# Side-chain substitutions in a minibinder against acyl carrier protein

The target is acyl carrier protein from Cyanobacteriota.

Target sequence: MNTFESIQNTIYDVILMVIPYIEPEELQEDTDIFSLGLDSVNAMRLILHLQTEFGIGFGTADINFENFKTIANIARTVEQKVMLEMVSV

Starting minibinder sequence: MSEEERREELEEMLRIAIRALRNVKRNGGDPRDRLFAIDMFSFVYREVYKSKDEELIRILEEV

All structures and binding effects described here are computed predictions rather than measurements.

## 1. R19→Q and F36→P

The first design combines R19→Q in the binder's first helix with F36→P in its second, and computed binding stays about level with the starting sequence. Glutamine still rests against target G59, T60 and I63 but lacks arginine's hydrogen bond to the F58 backbone. Proline gives up the phenyl ring's contacts with target F34, A43, N64 and F65, and only grazes S40. Binder R32 also loses its salt bridge, while binder D39 gains a hydrogen bond to target S40. The contacts do not readily explain why these losses cost so little. The starting sequence remains the working design.

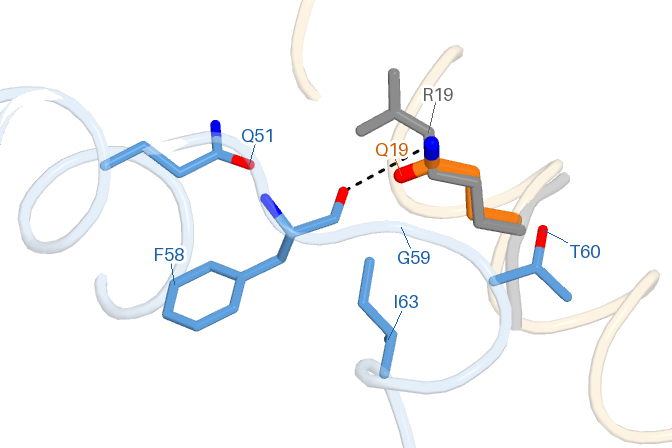
R19→Q, with the old side chain in gray, the new one in orange, and target residues including F58, G59, T60 and I63 in blue. Dashes in these pictures mark polar contacts in a single prediction; the text follows the consensus of the predictions, so the two can differ.

## 2. I16→V

Substituting I16→V in the first helix leaves predicted binding essentially unchanged. Isoleucine lies against a hydrophobic patch formed by target I47, L48 and I63. Valine, one carbon smaller, keeps I47 and I63 but no longer reaches L48, which suggests that this contact is dispensable. The substitution is not adopted here.

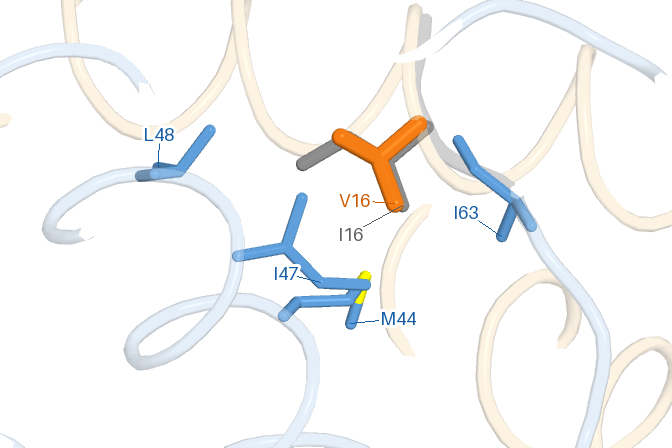
I16→V beside target M44, I47, L48 and I63.

## 3. R19→K

With R19→K, the binder is predicted to bind more tightly. Like arginine, lysine is positively charged, donates a hydrogen bond to the backbone of target F58, and runs along G59, T60 and I63. Its slimmer tip may suit this loop better, but the unchanged contacts offer no direct explanation. K19 enters the working design.

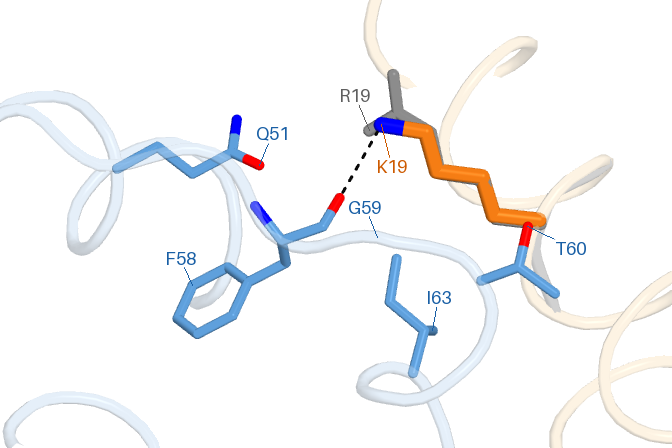
R19→K with target Q51, F58, G59, T60 and I63.

## 4. M13→L

The first-helix substitution M13→L sends computed binding down. Both side chains meet target M44 and R45, although with leucine present, binder I16 loses target I63 and binder M40 gains target S40. Branched leucine may follow this surface less closely than the longer, flexible methionine, which is retained.

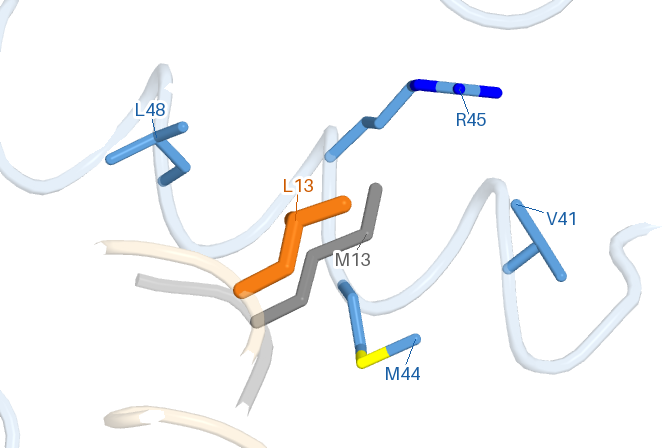
M13→L near target V41, M44, R45 and L48.

## 5. E12→F and M40→N

The pairing of E12→F with M40→N is strongly disfavored by the calculation. On the first helix, phenylalanine extends glutamate's contact with target L48 to I47 and Q51. On the second, asparagine stays against target M44 and adds a hydrogen bond to S40. Among the losses elsewhere is the bond from binder N23 to the target T60 backbone. Burying a polar amide in place of methionine could be costly, but neither substitution is tested alone, and neither is kept.

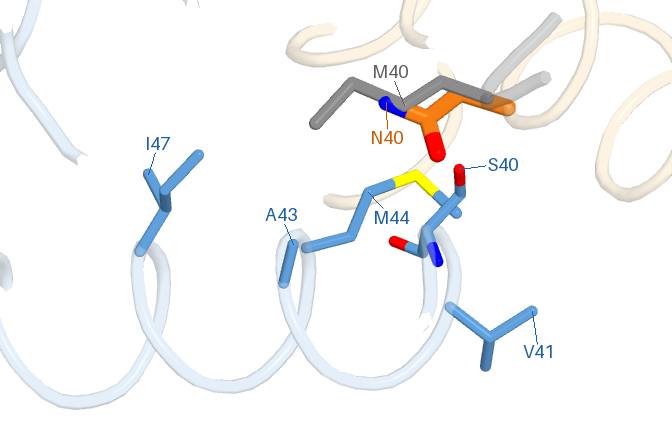
M40→N among target S40, V41, A43, M44 and I47.

## 6. I16→F

The I16→F design is predicted to bind much more weakly. The ring keeps isoleucine's contacts with target I47, L48 and I63 and adds M44, but its neighbors shift. Binder M13 loses target R45, binder K19 loses target G59, and binder N23 moves its hydrogen bond from the backbone of target T60 to that of I63. The ring is plausibly too bulky to let the first helix sit as before, and it is not carried forward.

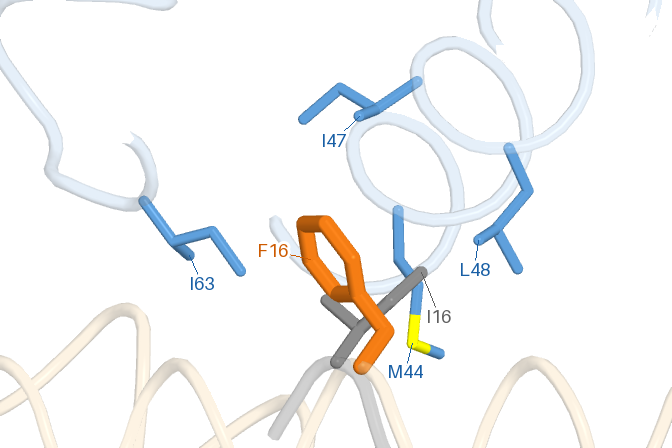
I16→F against target M44, I47, L48 and I63.

## 7. K19→R and N23→S

When K19→R accompanies N23→S, one helical turn away, computed binding falls sharply. Arginine keeps the bond to the target F58 backbone and adds another to Q51, but leaves T60. Serine preserves asparagine's bond to the target T60 backbone and also bonds to that of I63, while binder I16 loses touch with I63. Extra hydrogen bonds thus need not improve a prediction. Design 3 suggests that restoring arginine contributes to the drop, though serine's share is unknown. The working design keeps K19 and N23.

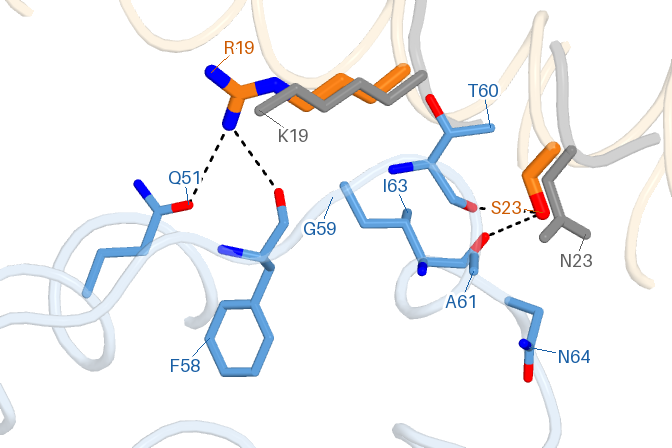
K19→R and N23→S with target residues including Q51, F58, T60 and I63.

## 8. M13→N

M13→N brings a large decline in computed binding. Asparagine still touches target M44 but loses methionine's contact with R45, and binder F36 parts from target F65. Read alongside design 4, this suggests that position 13 benefits from both reach and nonpolar character, which a short amide lacks. Methionine stays.

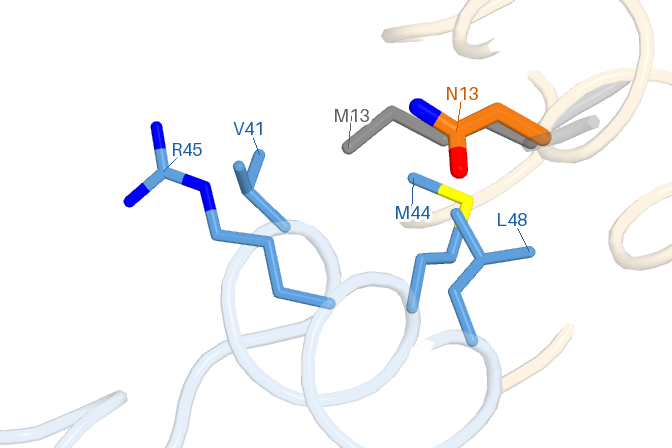
M13→N beside target V41, M44, R45 and L48.

## 9. F36→L

The second-helix substitution F36→L is favored by the calculation. In the working design, phenylalanine spreads across target F34, A43, I63, N64 and F65, whereas leucine sits against just F34 and S40. Nearby, binder D33 gains target N64 and binder M40 gains target S40, although binder N23 loses its backbone bond to target T60. A smaller hydrophobic side chain may let the helix settle more comfortably while keeping the F34 contact that proline lacks in design 1. L36 is carried forward.

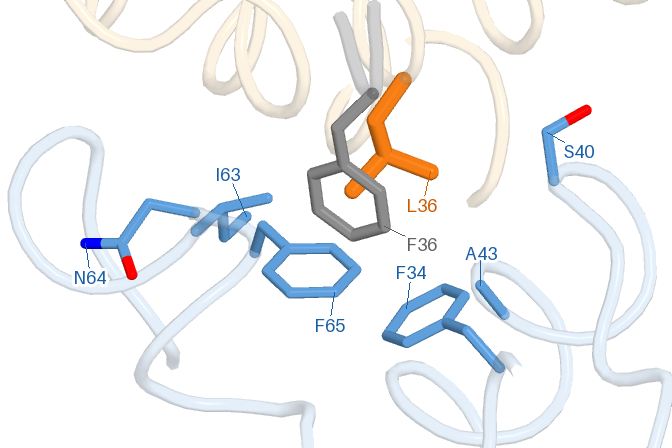
F36→L with target F34, S40, A43, I63, N64 and F65.

## 10. I16→V and D33→S

With I16→V and D33→S together, computed binding goes up. Valine holds target I47 and I63 while releasing M44 and L48, which isoleucine touches at this stage. Serine, on the second helix, keeps aspartate's hydrogen bond to the target F65 backbone but leaves N64, and the bond from binder N23 to target T60 returns. Removing a negative charge near target E66 may help. Valine alone is neutral in design 2, but the background has since changed, so the gain belongs to the pair. Both join the working design.

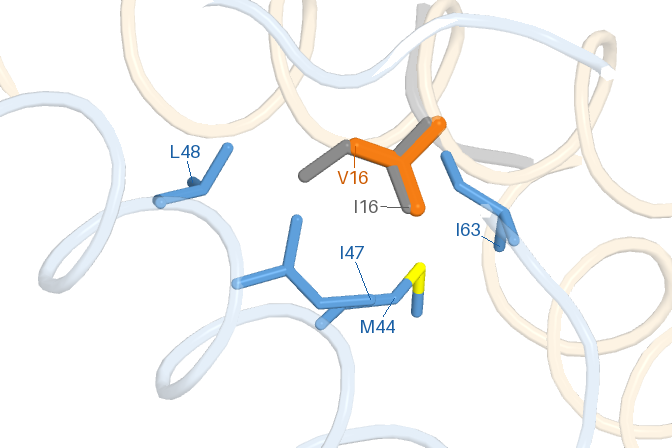
I16→V facing target M44, I47, L48 and I63.

## 11. E9→L and A20→V

A design carrying E9→L and A20→V, both in the first helix, is predicted to bind far more weakly. Leucine cannot form glutamate's salt bridge to target R45 and merely brushes L48. V20 presses on target I63, which alanine scarcely reaches, while binder V16 trades I63 for target L48. The lost charge pair, crowding at I63, or both could be responsible. Neither substitution is retained.

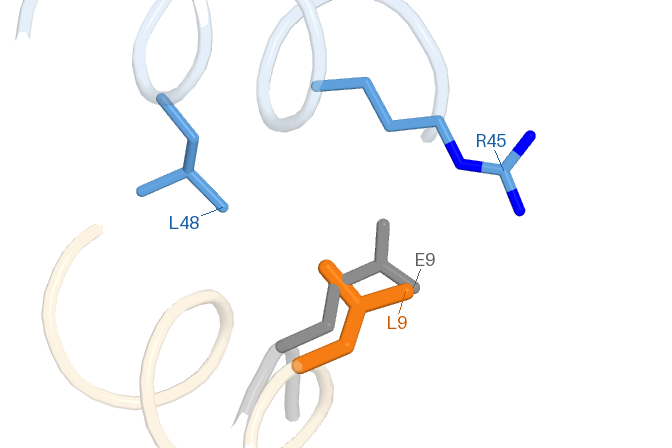
E9→L next to target R45 and L48.

## 12. F43→L

F43→L, in the second helix, lowers computed binding. Leucine meets target V41 just as phenylalanine does, but binder L36 loses its contact with target S40. The broader ring may cover V41 more fully, so an exchange favored at position 36 does not transfer to this site. F43 remains.

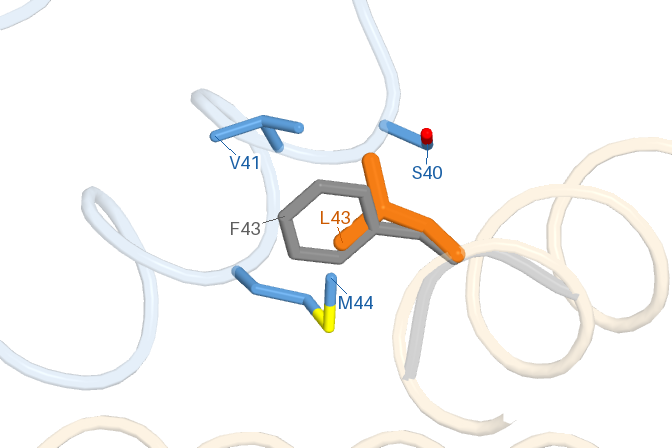
F43→L beside target S40, V41 and M44.

## 13. S33→H

The S33→H design is heavily disfavored by the calculation. Histidine leans against target N64 and F65 but forfeits the hydrogen bond to the F65 backbone that both serine and aspartate make. This loop appears to prefer a short hydrogen-bonding partner to a ring, and serine is kept.

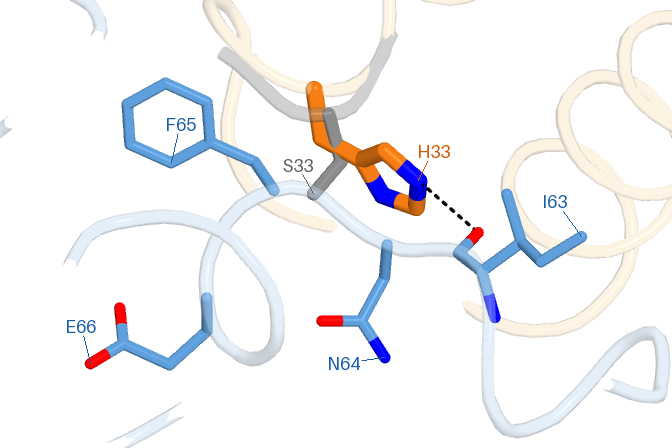
S33→H along target I63, N64, F65 and E66.

## 14. R7→H and M13→L

Combining R7→H with M13→L gives a binder predicted to bind more weakly. Neither residue at position 7 makes lasting contact with the target. Leucine at 13 keeps target M44 but exchanges R45 for L48, and binder V16 shifts from target I63 to M44 and L48. The resemblance to design 4, where position 16 also loses I63, points to leucine as the likely cause. Both substitutions are set aside.

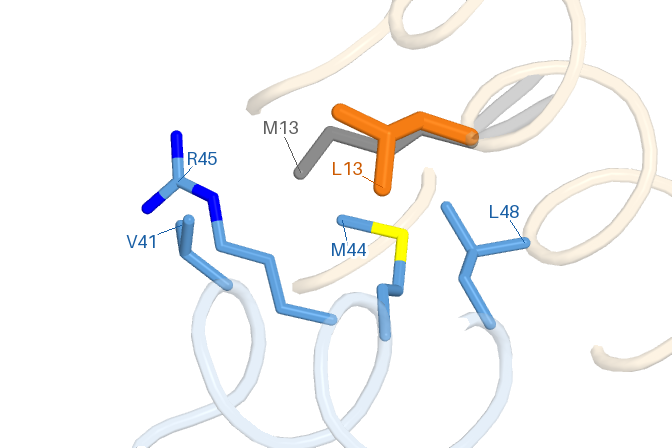
M13→L with target V41, M44, R45 and L48.

## 15. R32→D

Reversing a second-helix charge through R32→D has little effect on computed binding. The binder's arginine forms a salt bridge with target D32 and lies against target F65, and the new aspartate preserves only the F65 contact. The bridge seems to contribute little, perhaps because water competes for it. The working design is unchanged.

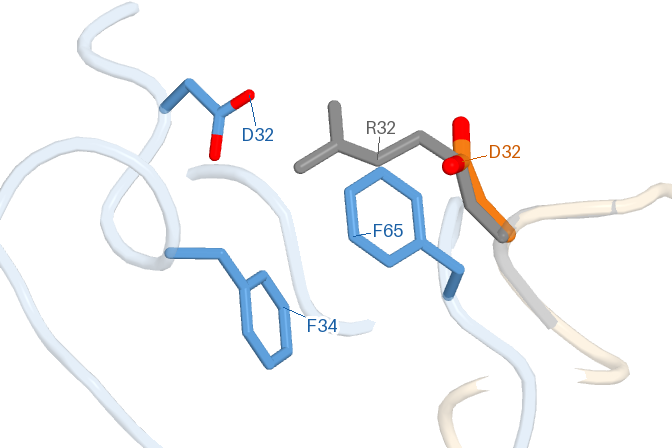
Binder R32→D near the target's D32, F34 and F65.

## 16. E12→D and R32→Q

E12→D with R32→Q is neither favored nor disfavored by the calculation. The shorter acid at position 12 still reaches target L48, and glutamine keeps target F65 without the salt bridge to target D32. This supports the view that position 32 need not be positively charged. E12 and R32 stay in place.

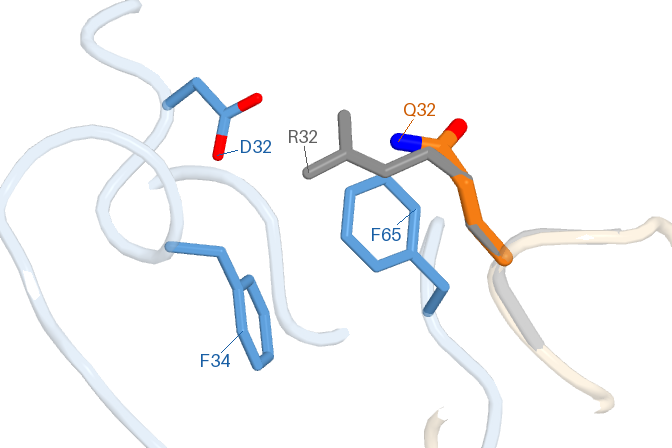
Binder R32→Q beside the target's D32, F34 and F65.

## 17. M13→Y and V16→A

After M13→Y and V16→A, computed binding drops steeply. Tyrosine adds target L48 to methionine's contacts with M44 and R45, whereas alanine loses target I47 and only skims M44 and I63. The salt bridge from binder E9 to target R45 disappears, as does the contact of binder M40 with target A43. The ring may disturb R45 while alanine leaves the hydrophobic patch underfilled, but the effects cannot be separated. Neither substitution is adopted.

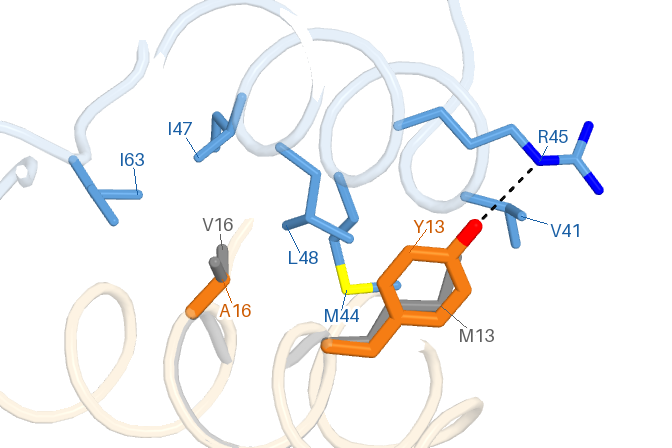
M13→Y and V16→A among target V41, M44, R45, I47, L48 and I63.

## The resulting binder and the target's preferences

Design 10 is the best overall. It carries I16→V, R19→K, D33→S and F36→L, and is predicted to bind much more tightly than the starting sequence, with a confidently modelled interface.

Final sequence: MSEEERREELEEMLRVAIKALRNVKRNGGDPRSRLLAIDMFSFVYREVYKSKDEELIRILEEV

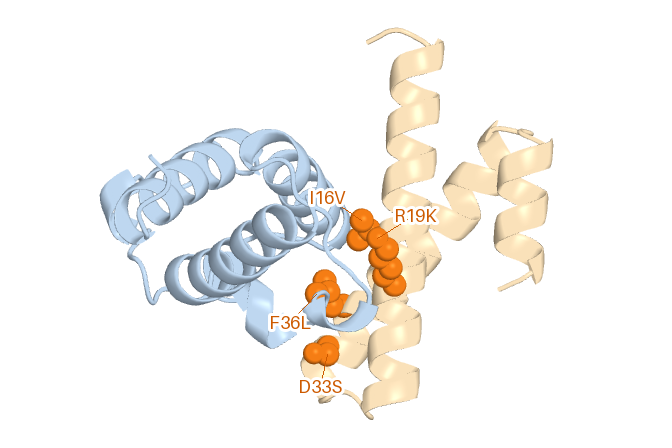
The whole final complex, with the target in pale blue, the binder in pale orange, and side chains that differ from the start as orange spheres.

On the binder's first helix, the predictions favor moderately sized nonpolar side chains: flexible methionine at 13 against target M44 and R45, and valine or isoleucine at 16 against target I47 and I63. Polar residues flank them. Lysine is preferred to arginine at 19, where it bonds to the target F58 backbone. The best design also keeps E9 paired with target R45, a small alanine at 20, and N23 bonded to the target T60 backbone, although these are tested only in paired substitutions.

On the second helix, the predictions favor a small hydrogen-bonding residue at 33 for the target F65 backbone, leucine at 36 against target F34 and S40, and phenylalanine at 43 over target V41. Position 40 probably benefits from staying hydrophobic. Binder R26 and V44 touch target T60 and M44, respectively, but are untested. Position 32 tolerates changes of charge, and position 12 accepts a shorter acid.

The calculations argue against leucine or asparagine at 13, phenylalanine at 16, histidine at 33 and leucine at 43. Across this surface, they appear to reward a close match of side-chain size and shape more than additional contacts.